Substitutions in a minibinder against a bacterial lipoprotein

The starting design is an 89-residue minibinder that lays a short strand alongside a target strand, with loops and its third helix making further contacts. The target is a Pseudomonadota lipoprotein with a Yx(FWY)xxD motif, or possibly one domain of it. All structures and binding effects here are computed predictions, not experimental findings.

Target: MRLQTLTCLSLLMMVAGSAVADSTNPPATLQFRETKLGKVLATRDQMTLYVFADDQPGRTMCYKDCLEHWEPYHAEANDQGFKHFSLLWRADETLQWAYKGQPLYTYKGDTRPGEVNGYKVDPKWSPARPLDPKKN

Starting design: SEEERRRMRRNARELRRLARRLKRAEGDDERVEELREEIRKTLAKLNISLDEGPDGRSEDAIAPGVNLSVPKLARRLKSIMRYLERQLQ

Computed backbone of the complex, before any changes:
Amino acid sequence: MRLQTLTCLSLLMMVAGSAVADSTNPPATLQFRETKLGKVLATRDQMTLYVFADDQPGRTMCYKDCLEHWEPYHAEANDQGFKHFSLLWRADETLQWAYKGQPLYTYKGDTRPGEVNGYKVDPKWSPARPLDPKKN
Amino acid sequence: SEEERRRMRRNARELRRLARRLKRAEGDDERVEELREEIRKTLAKLNISLDEGPDGRSEDAIAPGVNLSVPKLARRLKSIMRYLERQLQ
């Protein structure tokens, strides 16, 4: 009888363990991740998070056409703010994560974990980075 | 932690109280402005900011902070309180 070979190509994505200092410990739905641009904040699915220079604490300027390229990182029903991580109640009644008062987004041009393709799309967008201990 | 949850419940109760006061104060501009500031501070204790966005007080509402009309602000606070009820059960 024929030998049956089952090729199960299952690439298990290794979720990097979060080793974050107590003052910057992210909520469970967020993590810090090393990228070619250094350490950045990422989603649970390891997609890079970005901040928009025109945003202000408690206010986002990303509506309508902006949303064609950038997606707010929405908080889930069980999410709670903690220290530098807060929640922005958007005008459309959705809840968005914010870090150091800056609303967080993913870039729709990033299609795989760890990509940072939003970095040079527009100089007003940059990866969300952990607090700099020297500038704290 | 249990202490953090108790603090959250206290702040959620205060937010509910402020929302009731806001609705009763409609028409009293000075009282309303005082209540907007108290609401903003209470929301901050809950780690929540309220974005007025392009559809805030008017199509040209650009000022930062809580800037909605009393009826619109009351509706937004009702949504936030419903969210907090789910969080705190």
């Amino acid at each position: 009888m024929r030998l049956q070979t089952l090729t199960c190509l299952s690439l298990l994505m290794m979720v990097a363990g979060s080793a974050v200092a107590d003052s910057t410990n992210p909520p469970a739905t967020l993590q810090f991740r090393e990228t070619k641009l250094g350490k950045v904040l990422a989603t649970r699915d390891q997609m890079t998070l970005y901040v928009f220079a025109d945003d202000q604490p408690g206010r986002t300027m990303c509506y309508k056409d902006c949303l064609e390229h950038w997606e707010p990182y929405h908080a889930e029903a069980n999410d709670q703010g903690f220290k530098h991580f807060s929640l922005l109640w958007r005008a459309d009644e959705t809840l968005q994560w914010a870090y150091k008062g800056q609303p967080l987004y993913t870039y729709k041009g990033d299609t795989r974990p760890g990509e940072v393709n939003g970095y040079k799309v527009d100089p007003k967008w940059s990866p969300a980075r952990p607090l700099d201990p020297k500038k704290n | 932690s249990e202490e953090e949850r108790r603090r959250m419940r206290r702040n959620a109760r205060e937010l509910r109280r402020l929302a009731r006061r806001l609705k009763r104060a409609e028409g009293d501009d000075e009282r309303v402005e005082e209540l907007r500031e108290e609401i903003r501070k209470t929301l901050a204790k809950l780690n929540i900011s309220l974005d007025e966005g392009p559809d805030g007080r008017s199509e040209d509402a650009i000022a930062p902070g809580v800037n909605l009309s009393v009826p619109k602000l009351a509706r937004r606070l009702k949504s936030i309180m419903r969210y907090l009820e789910r969080q705190l059960q």

The binder's Asn47, Ser49 and Asp51 form backbone hydrogen bonds with the target's Leu87 and Trp89, and its third helix lies against Trp89. Below, substituted residues are always the binder's, and the partners they touch are the target's.

Trial 1 makes Glu4Tyr and Tyr83Leu. Glu4 grazes Phe82; Tyr83 rests on Trp89 and Leu95 and hydrogen-bonds to the Asp79 backbone. Is this variant worse at binding than the start?

Result: Yes, it is predicted to be worse, with no reliable placement on the target. Leucine lacks tyrosine's ring and hydroxyl, which may explain this, though Tyr4 could contribute.

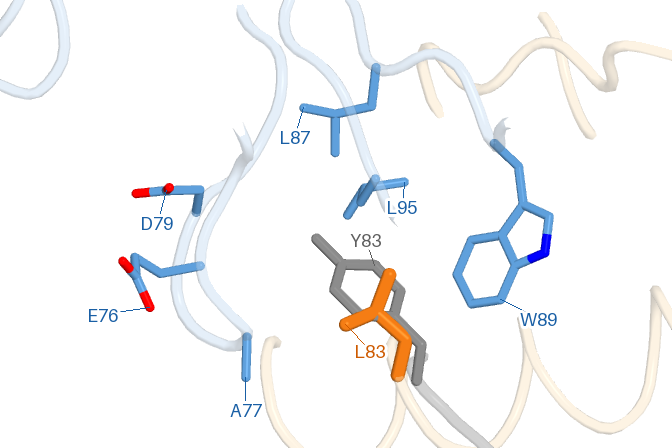
Tyr83Leu near the target's Asp79, Trp89 and Leu95, with the old side chain gray, the new one orange and target residues blue. Each close-up shows one of several predicted models, with close polar atoms joined by dashes; the discussion ignores those that don't recur across predictions.

Trial 2 makes Ile48Lys and Ala61Leu. Ile48 brushes Leu87 and Trp89; Ala61 has no lasting contact. What does this do to binding?

Result: Predicted binding is severely impaired, and no convincing complex emerges. Such light contacts do not explain the loss; the binder's own packing may be disturbed.

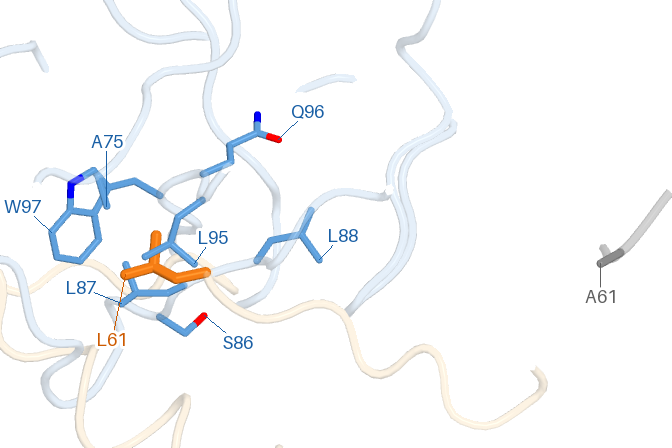
Ala61Leu, overlaid on the earlier pose, near the target's Leu87, Leu88 and Trp97.

Trial 3 makes Asn47Lys and Glu52Pro. Besides its backbone pairing, Asn47 touches Gly81 and Ser86; Glu52 skims Ala91. Is this a worse binder?

Result: No, it is predicted to bind better and becomes the running best. Lys47 keeps those contacts, reaches Phe82 and hydrogen-bonds to the Lys83 backbone, while Pro52 settles against Arg59. Longer reach and a stiffer loop could both help.

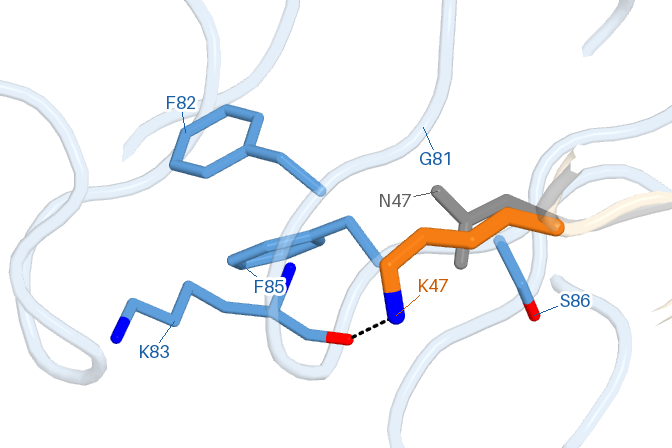
Asn47Lys beside the target's Gly81, Phe82, Lys83 and Ser86.

Trial 4 makes Pro54Glu and Ser79Arg. Pro54 lies against Tyr63; Ser79 touches Trp89 and hydrogen-bonds to Glu93. How is binding affected?

Result: The predicted effect is about neutral, and the running best stands. Glu54 forms a salt bridge with Lys64, and Arg79 with Glu93. Losses elsewhere, including the binder's Asp51 hydrogen bond to Tyr63, may offset these gains.

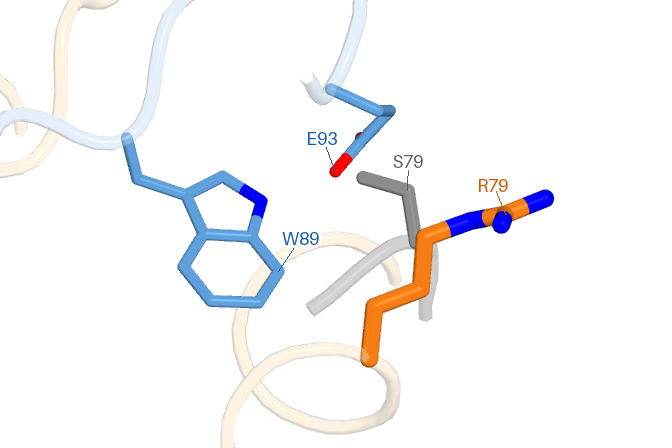
Ser79Arg with the target's Trp89 and Glu93.

Trial 5 makes Arg57Tyr and Tyr83Met. Arg57 grazes Arg59; Tyr83 contacts Ala77, Asp79, Trp89 and Leu95. What happens to binding?

Result: Predicted binding deteriorates, so neither is kept. Tyr57 leans on Arg59, and Met83 still touches Trp89 and Leu95 but loses Ala77 and the Asp79 hydrogen bond. Hydrophobic contact alone may be insufficient here.

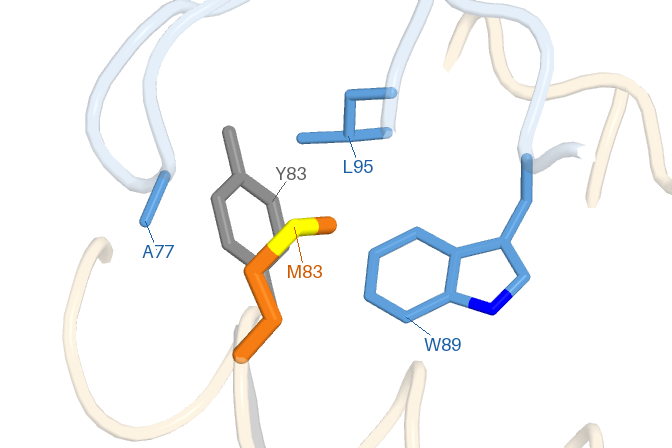
Tyr83Met, with the old binder overlaid on the new pose, near the target's Ala77, Trp89 and Leu95.

Trial 6 makes Pro52Glu and Arg76Phe. Pro52 rests on Arg59; Arg76 touches Ala91 and hydrogen-bonds to the backbone of Trp89 and Arg90. Does the binder stick better?

Result: No, predicted binding is far worse, and its placement becomes uncertain. The starting design tolerates Glu52, so suspicion falls on Phe76, which cannot donate side-chain hydrogen bonds.

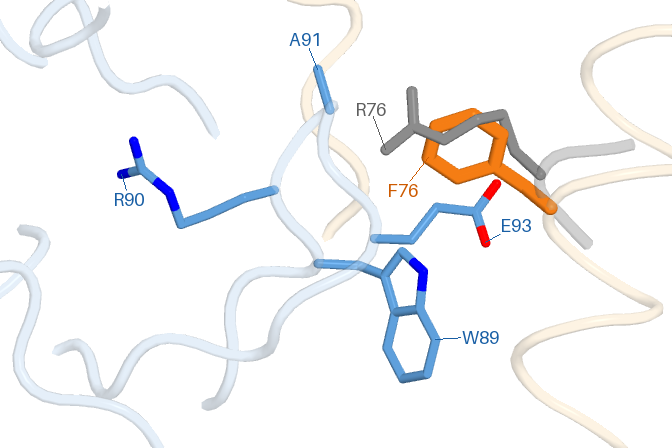
Arg76Phe near the target's Trp89, Arg90, Ala91 and Glu93.

Trial 7 makes Asp51Lys and Arg75Lys. Asp51 pairs with the Trp89 backbone, hydrogen-bonds to Tyr63 and touches Leu88 and Arg90; Arg75 has no regular partner. Is the variant worse than the running best?

Result: Yes, far worse in the prediction, with no dependable pose. Reversing the charge near the target's Arg59 and Arg90 is the likelier cause.

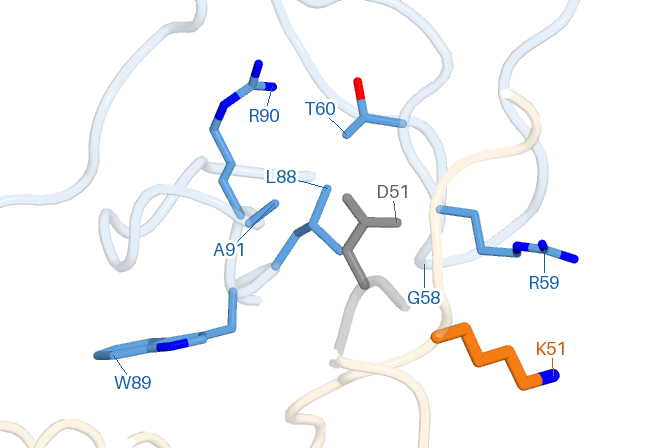
Asp51Lys among the target's Arg59, Leu88, Trp89 and Arg90.

Trial 8 makes Lys47Gln and Pro52Tyr. Lys47 spans Gly81, Phe82, Lys83 and Ser86; Pro52 meets Arg59. What do these substitutions do to binding?

Result: They greatly impair predicted binding. Gln47 keeps the hydrogen bonds but loses Phe82, and Tyr52 finds no stable partner. These modest losses hardly explain so large a drop; losing proline's rigidity may add to it.

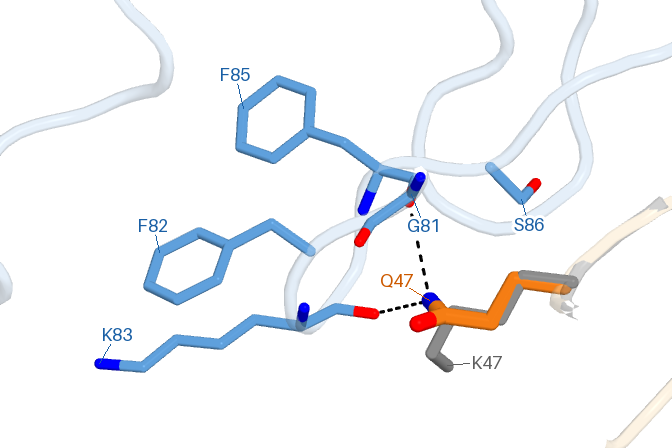
Lys47Gln beside the target's Gly81, Phe82, Lys83 and Ser86.

Trial 9 makes Met8Gln and Asp51Asn. Met8 touches Gln80; Asp51 contacts Tyr63, Leu88, Trp89 and Arg90. Does this variant bind worse?

Result: Yes, it is expected to bind far worse and cannot be placed reliably. Asparagine keeps aspartate's shape without its charge, suggesting that the charge matters, although Gln8 may share the blame.

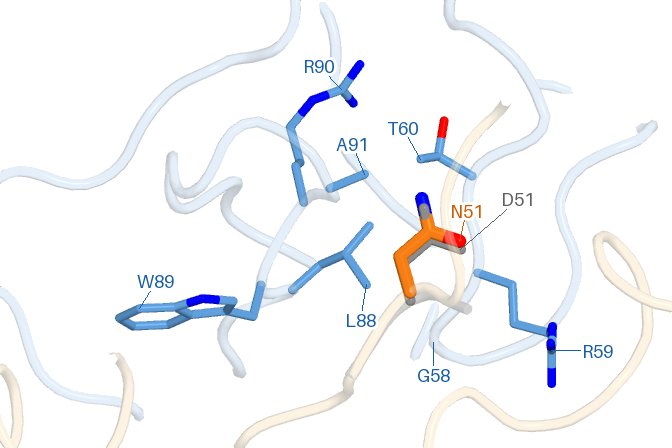
Asp51Asn among the target's Arg59, Leu88, Trp89 and Arg90.

Trial 10 makes Arg57Leu and Arg76Leu. Arg57 brushes Arg59; Arg76 bonds to the backbone of Trp89 and Arg90. What is the effect on binding?

Result: It is strongly unfavourable in the model, which finds no credible pose. Leucine, like phenylalanine, cannot replace Arg76's hydrogen bonds, probably the greater loss of the two.

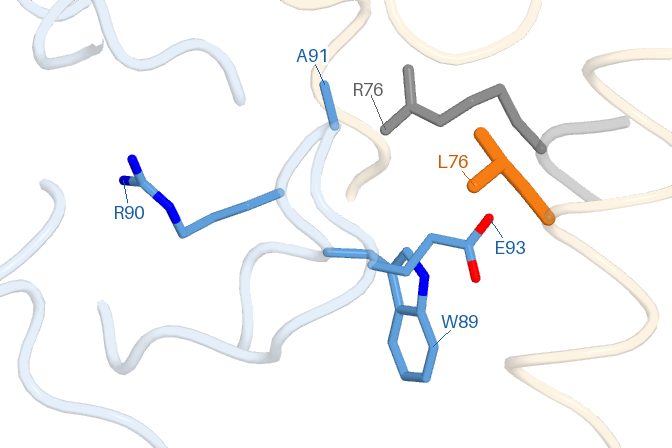
Arg76Leu near the target's Trp89, Arg90, Ala91 and Glu93.

Trial 11 makes Arg16Lys and Ser79Arg. Arg16 has no persistent contact; Ser79 touches Trp89 and bonds to Glu93. What becomes of binding?

Result: Predicted binding stays about level, and neither is kept. Lys16 remains unengaged, while Arg79 forms a salt bridge with Glu93 but leaves Trp89. Again, this bridge seems to offer little over serine's hydrogen bond.

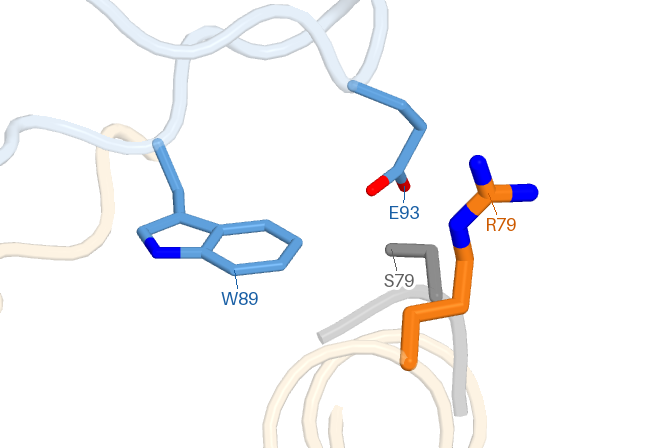
Ser79Arg beside the target's Trp89 and Glu93.

Trial 12 makes Leu50Tyr and Arg76Gln. Leu50 lies against Trp89; Arg76 bonds to its backbone and that of Arg90. Does the binder hold on better?

Result: No, predicted binding is far worse, with no trustworthy arrangement. Glutamine is polar but lacks arginine's reach and charge, and Tyr50 may crowd Trp89; either could be responsible.

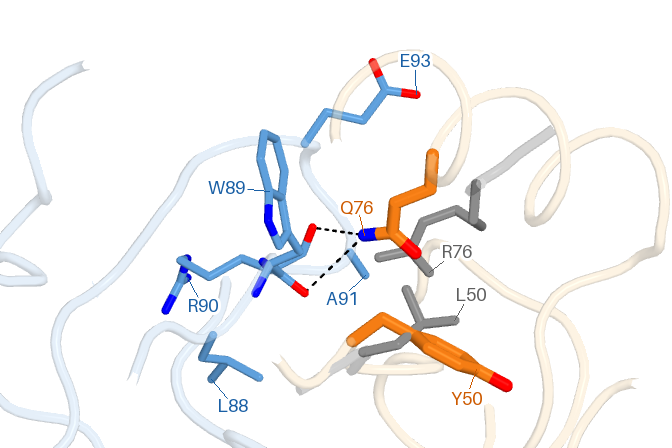
Arg76Gln and Leu50Tyr around the target's Trp89, Arg90 and Glu93.

Trial 13 makes Leu50Ile and Gln87Leu. Leu50 rests on Trp89; Gln87 touches Asn78 and hydrogen-bonds to the Asp79 backbone. Is this worse than the running best?

Result: No, it is predicted to be better, and both are carried forward. Ile50 only skims Gly58, Leu88 and Trp89, while the binder's Leu87 gives up the hydrogen bond and lies against Asn78 and Gln80. Isoleucine's preference for strands or leucine's for helices might contribute.

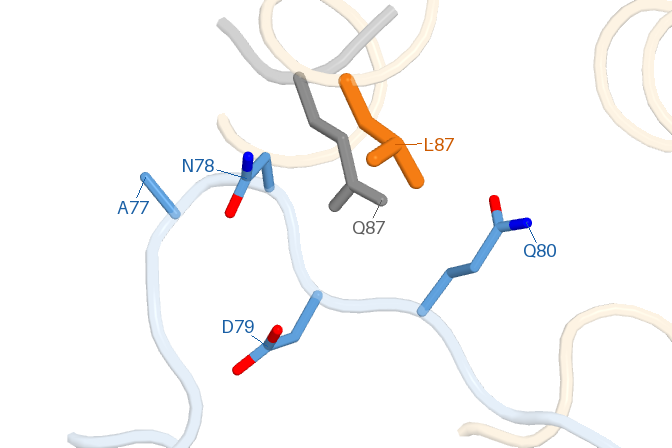
Gln87Leu beside the target's Asn78, Asp79 and Gln80.

Trial 14 makes Arg5Glu and Pro54Glu. Arg5 has no consistent partner; Pro54 touches Tyr63. How does binding respond?

Result: Predicted binding is enhanced, making this the running best. Glu5 stays unengaged; Glu54 retains Tyr63 and forms a salt bridge with Lys64, though the binder's Asp51 loses its bond to Tyr63. The bridge plausibly helps, but it brings no net gain in trial 4, so Glu5 or the surrounding changes may matter.

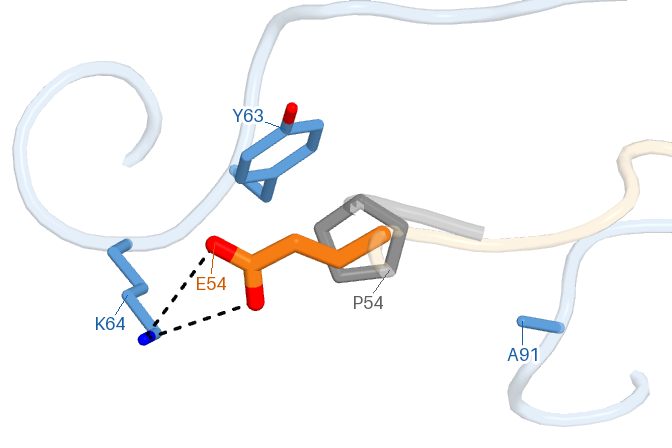
Pro54Glu with the target's Tyr63 and Lys64.

Trial 15 makes Ile50Arg and Glu54Asn. Ile50 lightly touches Gly58, Leu88 and Trp89; Glu54 engages Tyr63 and Lys64. Is this a poorer binder?

Result: Yes, it is predicted to bind far worse, with no settled pose. Asparagine cannot form the salt bridge, but earlier designs manage without it, pointing toward the long, charged Arg50 beside Trp89.

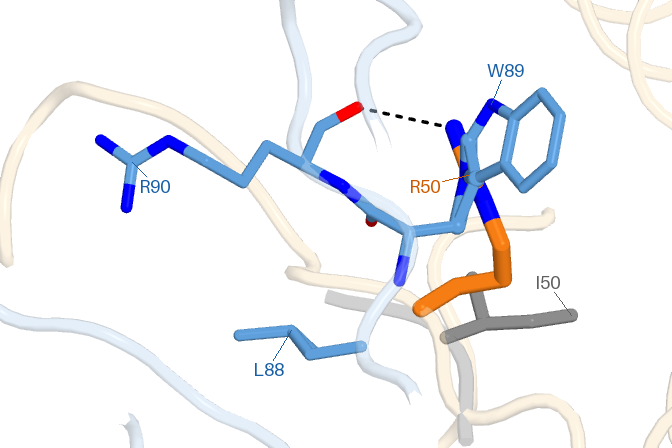
Ile50Arg near the target's Leu88, Trp89 and Arg90.

Trial 16 makes Gly53Thr and Tyr83Lys. Gly53 grazes Ala91; Tyr83 bonds to the Asp79 backbone and covers Trp89 and Leu95. What is the effect on binding?

Result: Predicted binding suffers greatly, and neither is kept. The pose shifts, and the binder's Glu54 leaves Tyr63. Thr53 hydrogen-bonds to Arg59, while Lys83 keeps tyrosine's partners and adds a bond to the Ala77 backbone. Contacts alone explain little; the missing aromatic ring or lost glycine flexibility may be responsible.

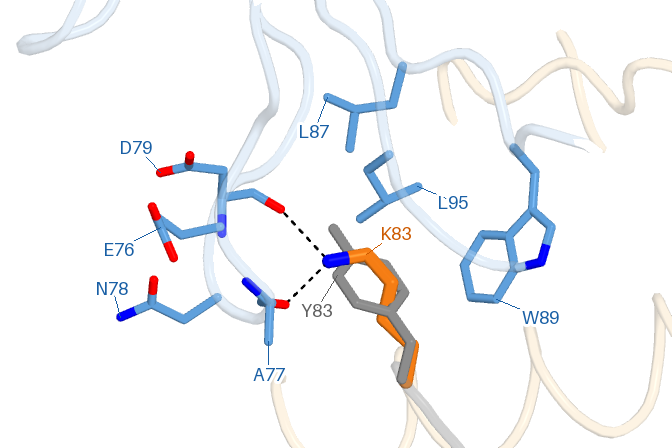
Tyr83Lys among the target's Ala77, Asp79, Trp89 and Leu95.

The overall best comes from trial 14 and carries Arg5Glu, Asn47Lys, Leu50Ile, Glu52Pro, Pro54Glu and Gln87Leu. It is predicted to bind far better than the start, with a confidently modelled interface.

Final design: SEEEERRMRRNARELRRLARRLKRAEGDDERVEELREEIRKTLAKLKISIDPGEDGRSEDAIAPGVNLSVPKLARRLKSIMRYLERLLQ

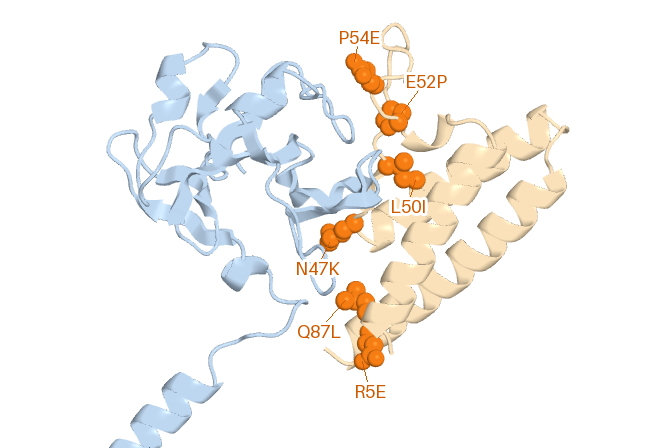
The whole final complex, with the target pale blue, the binder pale orange and side chains that differ from the start as orange spheres.

What does this target want? Since substitutions come in pairs, each preference is an inference. The predictions favor a binder whose positions 47, 49 and 51 pair with the backbone of the target's Leu87 and Trp89, with an acidic Asp51 and an aliphatic side chain at 50. On the binder's helix, they favor Ile80 and an aromatic, hydrogen-bonding Tyr83 against Trp89, and Arg76, which in the final design forms a salt bridge with the target's Glu93. Serine suffices at 79.

Around this core, they favor the binder's Lys47 reaching Phe82, Pro52 against Arg59, Glu54 facing Lys64 and Leu87 against Asn78. They argue against replacing the binder's Arg76 or Tyr83, removing the negative charge at 51, or putting a bulky or charged side chain at 50.